The binder covered a largely helical surface of a DUF1508 domain-containing protein from Bacteroidota, along with neighbouring loops that carry a phenylalanine and a tryptophan. All structures and outcomes described here were computed, and none was measured in an assay.

Target sequence: MKKPTYTIIEHEDGFNLRLLNENDELILGSTNYTTFKECEKFLATLKVHMCFQTNFCRTKNAKGKFGFEIRTCWDDLIAISNQYETRNEREEAMLEAFDSNKKAVFIYGKHPIQKPISLMHCA

Starting binder sequence: MKEYRISELEDFLKKSGYSEQAKEMAKILSEFLGGKDYKFRVERDKKKTKIYIVYDDNDEIVLPFP

In silico complex, binder last:
């Protein structure tokens, strides 16, 4: 049976982690890192932070779409979700992210899902 | 400075108020570290706690305290 996956996507500006569900659909993507090794090391940090529902912060963008972010207790952004048309879809996606994080395996060389998540600033 | 081993991590997290998350967090970190019993240290800043796991090249794992 297929499992959710974490994978690393290369961009011109660096690398980021992506969590995909069992259907290879994007749930969320991390902030960008300069090197593959930095991004790979960040996986543990991301997964640990996602053990806490209080680190899931709800958002609404300028177009009125619903999303969520993963943030540290210092309010540092570490990942951004896909965007959803309704609040209910966002709430379901937050539960899916929480559960998928528990089950996900890391896979090298997984096909990237088309275009990467919108550019995120990398500190 | 207090130092611990990864084999002590689950118990440390339980004692620190993360009883429900401790097993999952310890599993995540142990798998990432290849089962090796690295050291971690704890740093407190006001009401917040950070756990630092030193492996290979001084990588940092930040664990929030609610």
């Amino acid at each position: 049976m297929k499992k959710p996956t974490y994978t690393i996507i290369e961009h011109e500006d660096g690398f980021n982690l992506r969590l995909l569900n069992e259907n290879d659909e994007l749930i969320l993507g991390s902030t960008n890192y300069t090197t593959f090794k930095e991004c790979e090391k960040f996986l543990a940090t991301l997964k640990v932070h996602m053990c806490f529902q209080t680190n899931f912060c709800r958002t609404k963008n300028a177009k009125g779409k619903f999303g969520f972010e993963i943030r540290t207790c210092w309010d540092d952004l570490i990942a951004i979700s896909n965007q959803y048309e309704t609040r209910n879809e966002r709430e379901e996606a937050m539960l899916e992210a929480f559960d998928s994080n528990k089950k996900a395996v890391f896979i090298y060389g997984k096909h990237p899902i088309q275009k990467p998540i919108s550019l995120m600033h990398c500190a | 400075m207090k130092e611990y081993r990864i084999s002590e991590l689950e118990d440390f997290l339980k004692k620190s108020g993360y009883s429900e998350q401790a097993k999952e967090m310890a599993k995540i970190l142990s798998e990432f570290l290849g089962g090796k019993d690295y050291k971690f240290r704890v740093e407190r800043d006001k009401k917040k706690t950070k756990i630092y796991i030193v492996y290979d090249d001084n990588d940092e794992i930040v664990l929030p305290f609610p």

In the starting model, the binder's second helix lay along target K41, A44, K47, V48, C51 and F52, while its strands reached target K41, H49, C73 and W74. Each mutant was made from the best design so far, initially this one, and compared with it.

The first mutant combined Y to W at position 18 with E to I at position 24. Binder Y18, in a loop, had rested against target F52, and E24, in the second helix, against target C51. Predicted binding was much weaker. No reliable pose emerged, so the larger ring and the loss of the acidic side chain could not be judged separately.

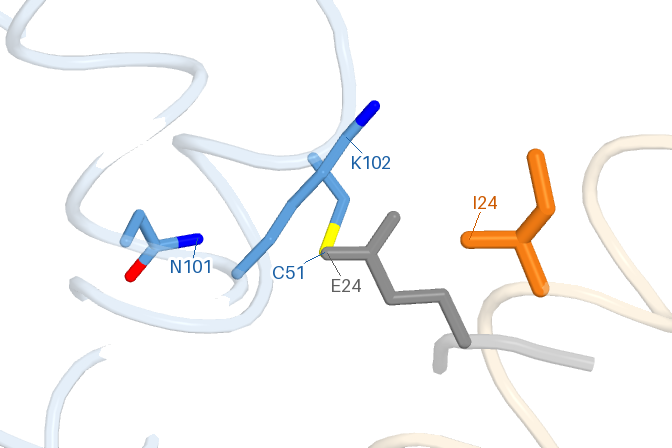
E to I at position 24 near target C51, N101 and K102, with the old side chain gray, the new one orange and target residues blue. Only one of the repeated predictions is pictured each time, with dashes for its possible hydrogen bonds; some don't hold up in repeat predictions, and the text doesn't count them.

Next came E to N at position 24 alone, again replacing the neighbour of target C51. Predicted affinity decreased sharply, and the binder could not be placed with confidence. Asparagine is shorter, uncharged and less suited to a helix, any of which might have mattered.

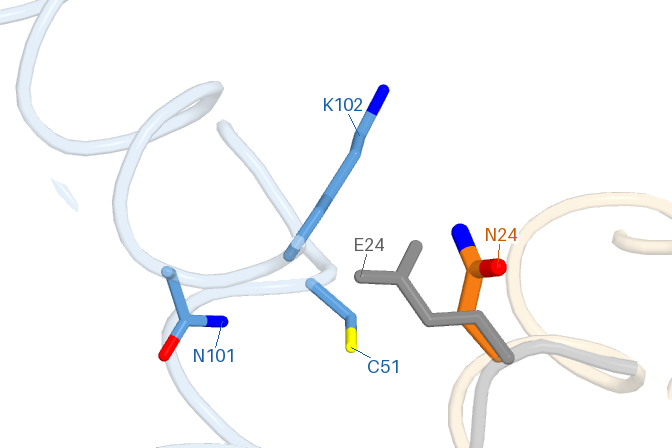
E to N at position 24, with target C51, N101 and K102.

Further along that helix, I to A at position 28 trimmed a side chain that had sat against target K47 and V48. This mutant underperformed in silico. Its pose was uncertain, but a methyl group probably could not cover the valine and the lysine's hydrocarbon stem as isoleucine had.

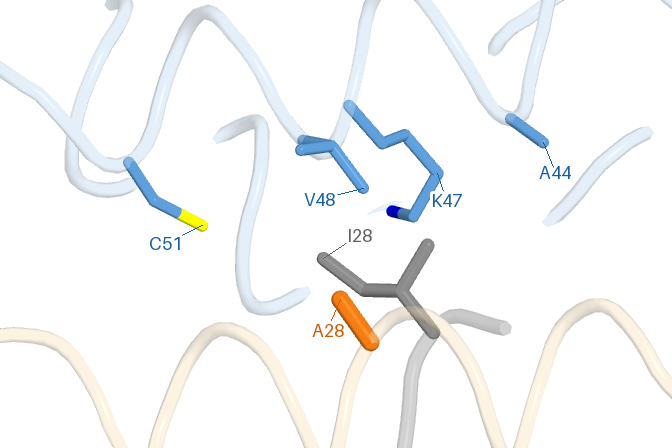
I to A at position 28, with target A44, K47, V48 and C51.

In the strands, K to A at position 48 was paired with D to N at position 59. Binder K48 had leaned on target W74, and D59 had formed a salt bridge with target K41. The pair was predicted to boost binding and became the best design so far. A48 still met W74, while N59 only grazed K41. Evidently neither the long lysine nor the salt bridge was essential, although the gain could not be assigned to either mutation.

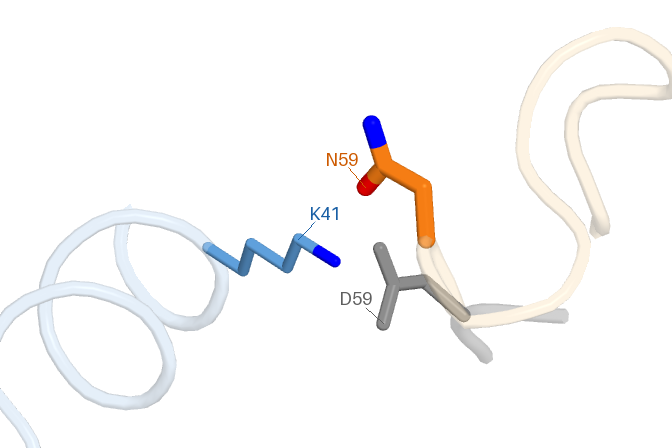
D to N at position 59, with target K41.

R to A at position 5 altered a binder loop residue with no lasting contact with the target. Predicted affinity increased, and the mutation was carried forward. The alanine made no steady contact either, so the interface offered no explanation.

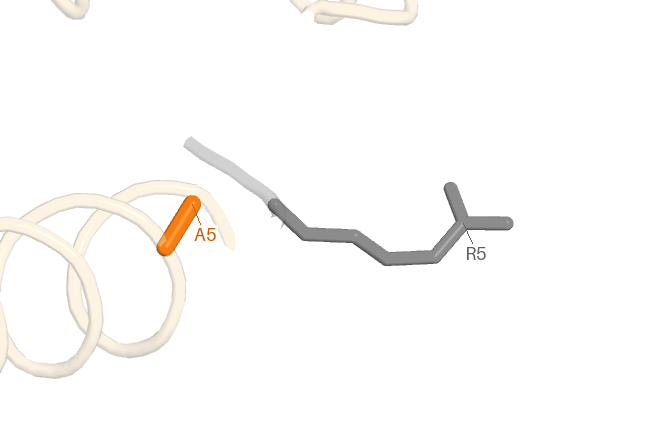
R to A at position 5, with the old binder laid onto the new pose and no target residue near enough to draw.

S to E at position 30, in the second helix, was tested with N to G at position 58, in a loop. Neither original residue had consistently touched the target. The mutant scored far below the best design so far and had no dependable pose. The added charge or a looser loop may have unsettled the binder itself, but the contacts gave no answer.

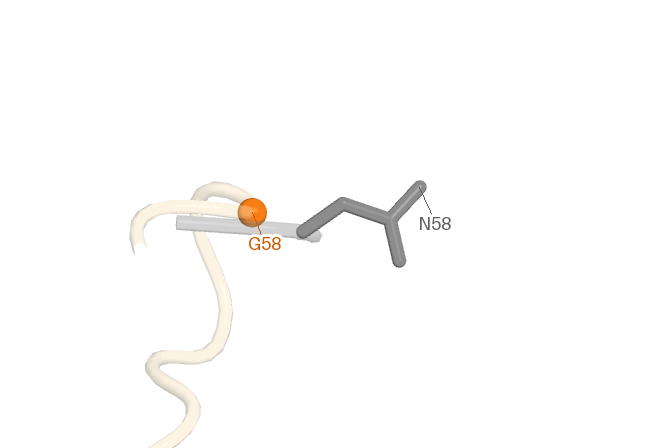
N to G at position 58, with the mutant laid onto the earlier pose and no target residue near enough to draw.

Y to I at position 18 replaced the binder ring lying against target F52. It was predicted to diminish binding greatly. I18 still touched F52, while binder F32 exchanged its contact with target K41 for one with L43. A branched aliphatic group may have been a poor substitute for a flat aromatic face.

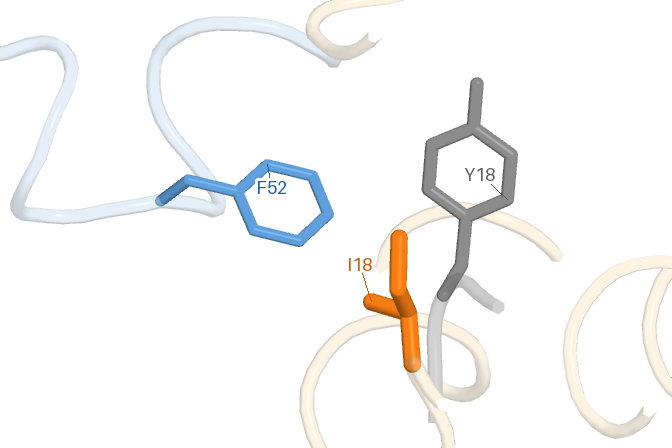
Y to I at position 18, with target F52.

Q to S at position 21 was combined with D to K at position 45. Binder Q21, in the second helix, had lain against target C51 and F52, whereas D45, in the first strand, had no regular partner. Predicted binding was weaker. S21 hydrogen-bonded to the backbone of C51 and still touched F52, K45 found no steady contact, and binder F32 again traded target K41 for L43. The new hydrogen bond apparently did not make up for what the pair cost.

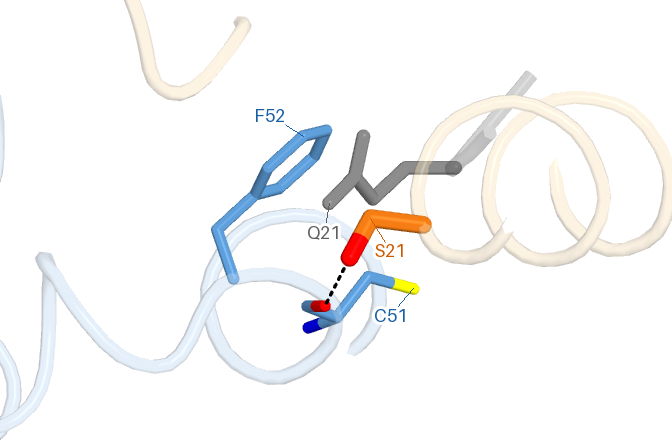
Q to S at position 21, with target C51 and F52.

Q to S at position 21 was then paired with K to R at position 36, a binder loop site without stable target contacts. This combination also underperformed in silico. S21 made the same contacts, R36 remained unengaged, and binder F32 lost target K41. Suspicion fell on the shared serine, though neither mutant isolated it.

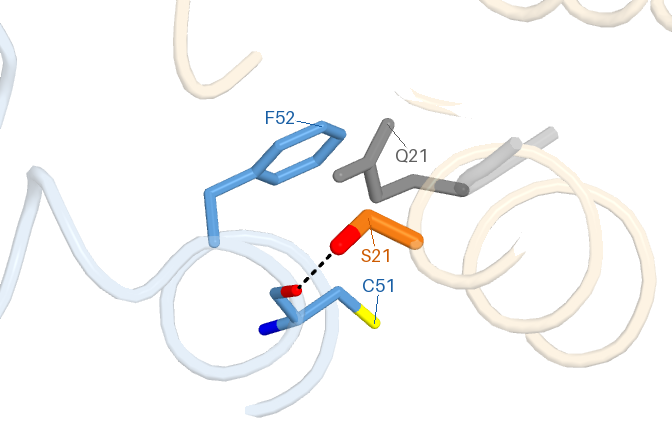
Q to S at position 21, from the mutant also altered at position 36, with target C51 and F52.

Two aromatic strand residues were replaced together, Y to I at position 52 and F to I at position 65. Binder Y52 had brushed target W74, and F65 had rested on target C73. The mutant scored above the best design so far and took its place. I52 had no steady contact, while I65 now met target F52. Binder I28 gained target A44, and L63 gained T45 and V48, although binder I61, V62 and P64 lost contacts with A44, T45 and V48, respectively. The smaller side chains may have let helix and strand settle more closely around this nonpolar patch, but their contributions were not separated.

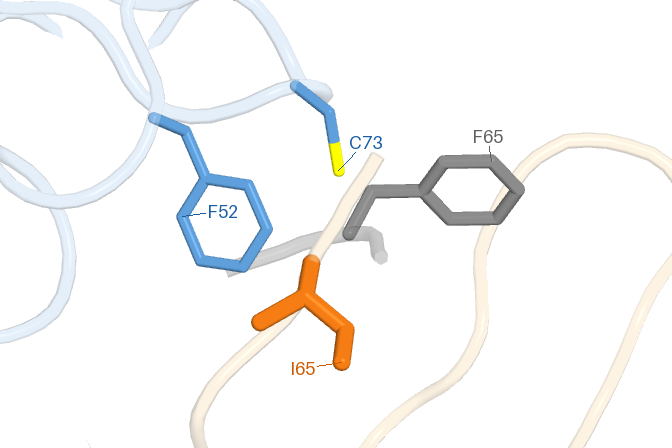
F to I at position 65, with target F52 and C73.

E to Q at position 24 was accompanied by I to V at position 61. Binder E24 by now touched target C51 and K102, and I61, in the third strand, skimmed target T45. Predicted affinity decreased steeply. The pose shifted, with Q24 on target F52 and V61 loosely near K41, F42 and T45. Binder Y18 lost F52, and Q21 and M25 lost C51. Every replacement of E24 had removed its charge, suggesting that an acid near target K102 was useful, though the valine might also have contributed here.

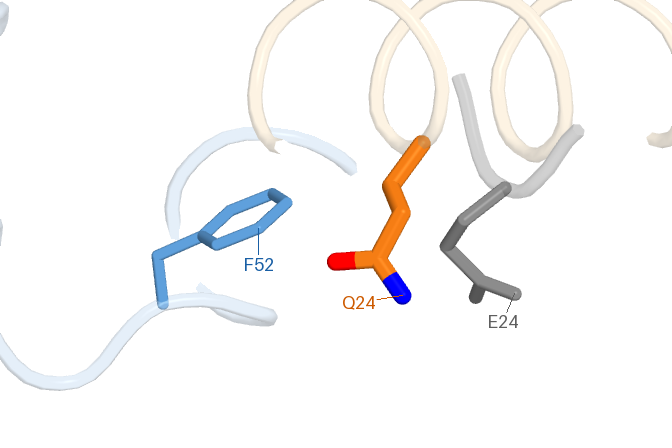
E to Q at position 24, with target F52 and the old binder laid onto the new pose.

Q to S at position 21 was next made alone, shortening the side chain that touched target C51 and F52. Predicted binding was far weaker, with no trustworthy pose. Serine was therefore unfavorable by itself in this background, plausibly because it covered less of those two residues than glutamine did.

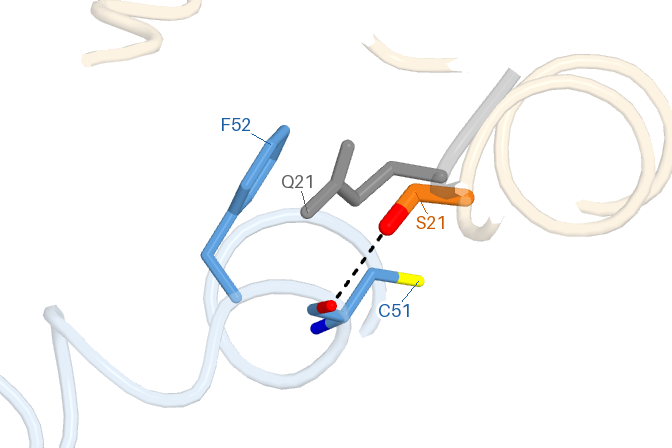
Q to S at position 21 as a single mutation, with target C51 and F52.

Another mutant joined I to V at position 28 with L to R at position 63. Binder I28 had contacted target A44, K47 and V48, and L63, in the third strand, T45 and V48. It underperformed badly in silico, and its placement was unresolved. Shrinking one neighbour of V48 and charging another could each have spoiled the hydrophobic packing.

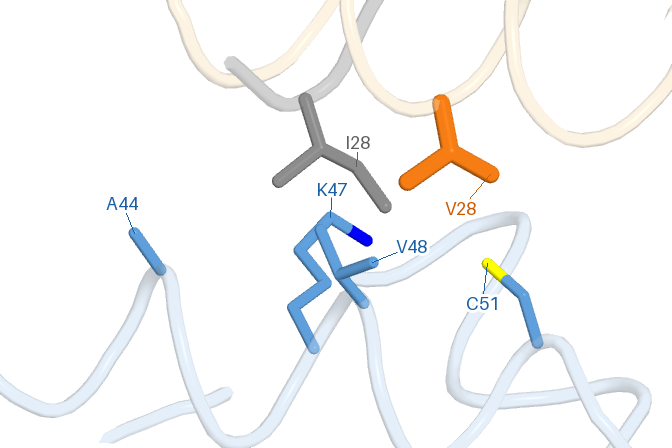
I to V at position 28, with target A44, K47, V48 and C51.

A to R at position 48 was tried with V to E at position 62. Binder A48 had sat against target W74, which V62 touched only lightly. The pair was predicted to diminish binding. In a shifted pose, R48 kept W74, while E62 made a backbone hydrogen bond to target T45 and touched H49, but approached the like-charged target D76. Binder K50 gained a salt bridge with D76, yet M25, I28 and F32 each lost a target contact. The new polar interactions seemed not to repay the disturbance along the helix.

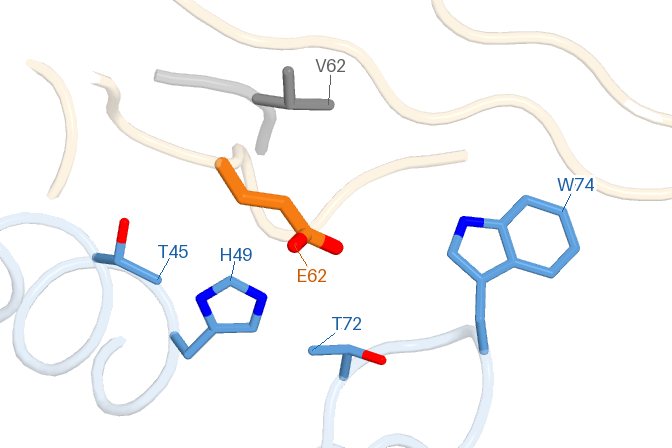
V to E at position 62, with target T45, H49, T72 and W74.

A to R at position 48 was also made on its own, at the same contact with target W74. This mutant scored far below the best design so far. R48 still reached W74, but the binder moved, with Y18 losing target F52 and both Q21 and E24 losing C51. The bulky arginine may have displaced the binder, an effect that E62 had perhaps partly offset.

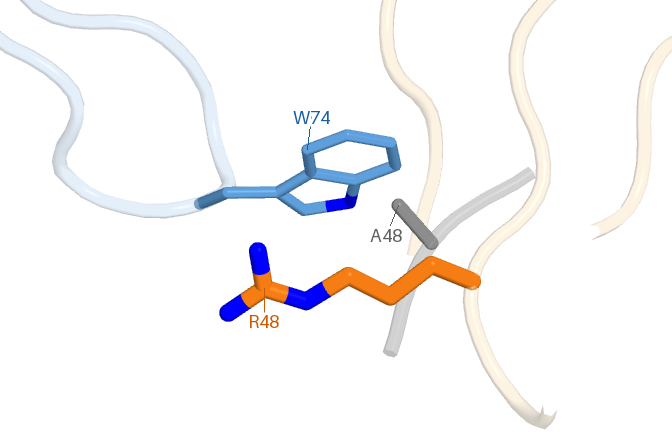
A to R at position 48, with target W74 and the old binder laid onto the new pose.

F to D at position 32 replaced a ring in the binder's second helix that had lain on target K41 and A44. Predicted affinity decreased greatly. D32 instead met target K47 and formed a salt bridge, while binder L33 picked up target A44 and V62 picked up W74. The ion pair probably could not replace the nonpolar surface buried by phenylalanine.

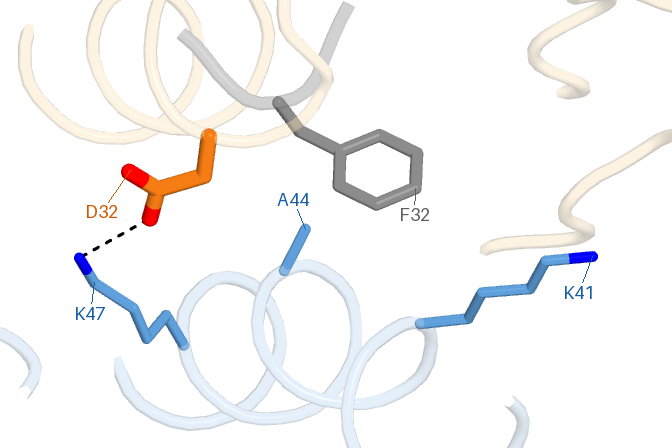
F to D at position 32, with target K41, A44 and K47.

The best design overall carried R to A at position 5, K to A at position 48, Y to I at position 52, D to N at position 59 and F to I at position 65. Its predicted binding was far stronger than that of the starting design, and its interface was modelled with confidence.

Final binder sequence: MKEYAISELEDFLKKSGYSEQAKEMAKILSEFLGGKDYKFRVERDKKATKIIIVYDDNNEIVLPIP

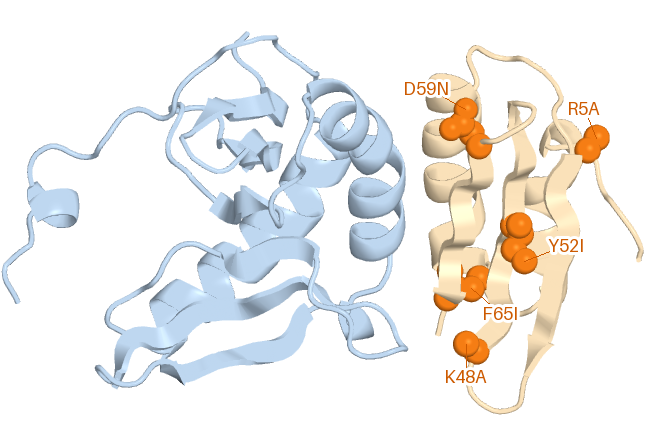
The final complex, with the target pale blue, the binder pale orange and side chains that differ from the start as orange spheres.

For this target, the predictions favored broad nonpolar cover of A44, V48, C51 and F52, supplied mainly by the binder's second helix. They favored tyrosine at binder position 18, glutamine at 21, glutamate at 24 near target K102, a full-sized isoleucine at 28 and phenylalanine at 32. Binder M25 and L29 also covered V48 but were never varied. On the strands, the preferred design had aliphatic L63 and I65 against target V48 and F52, respectively, a small A48 beside W74, and a neutral N59 hydrogen-bonded to K41, although these preferences rested largely on paired mutations. The predictions disfavored shortening the helix's contact residues, removing the acid at position 24, placing arginine at position 48, and giving up close packing for a new hydrogen bond or salt bridge.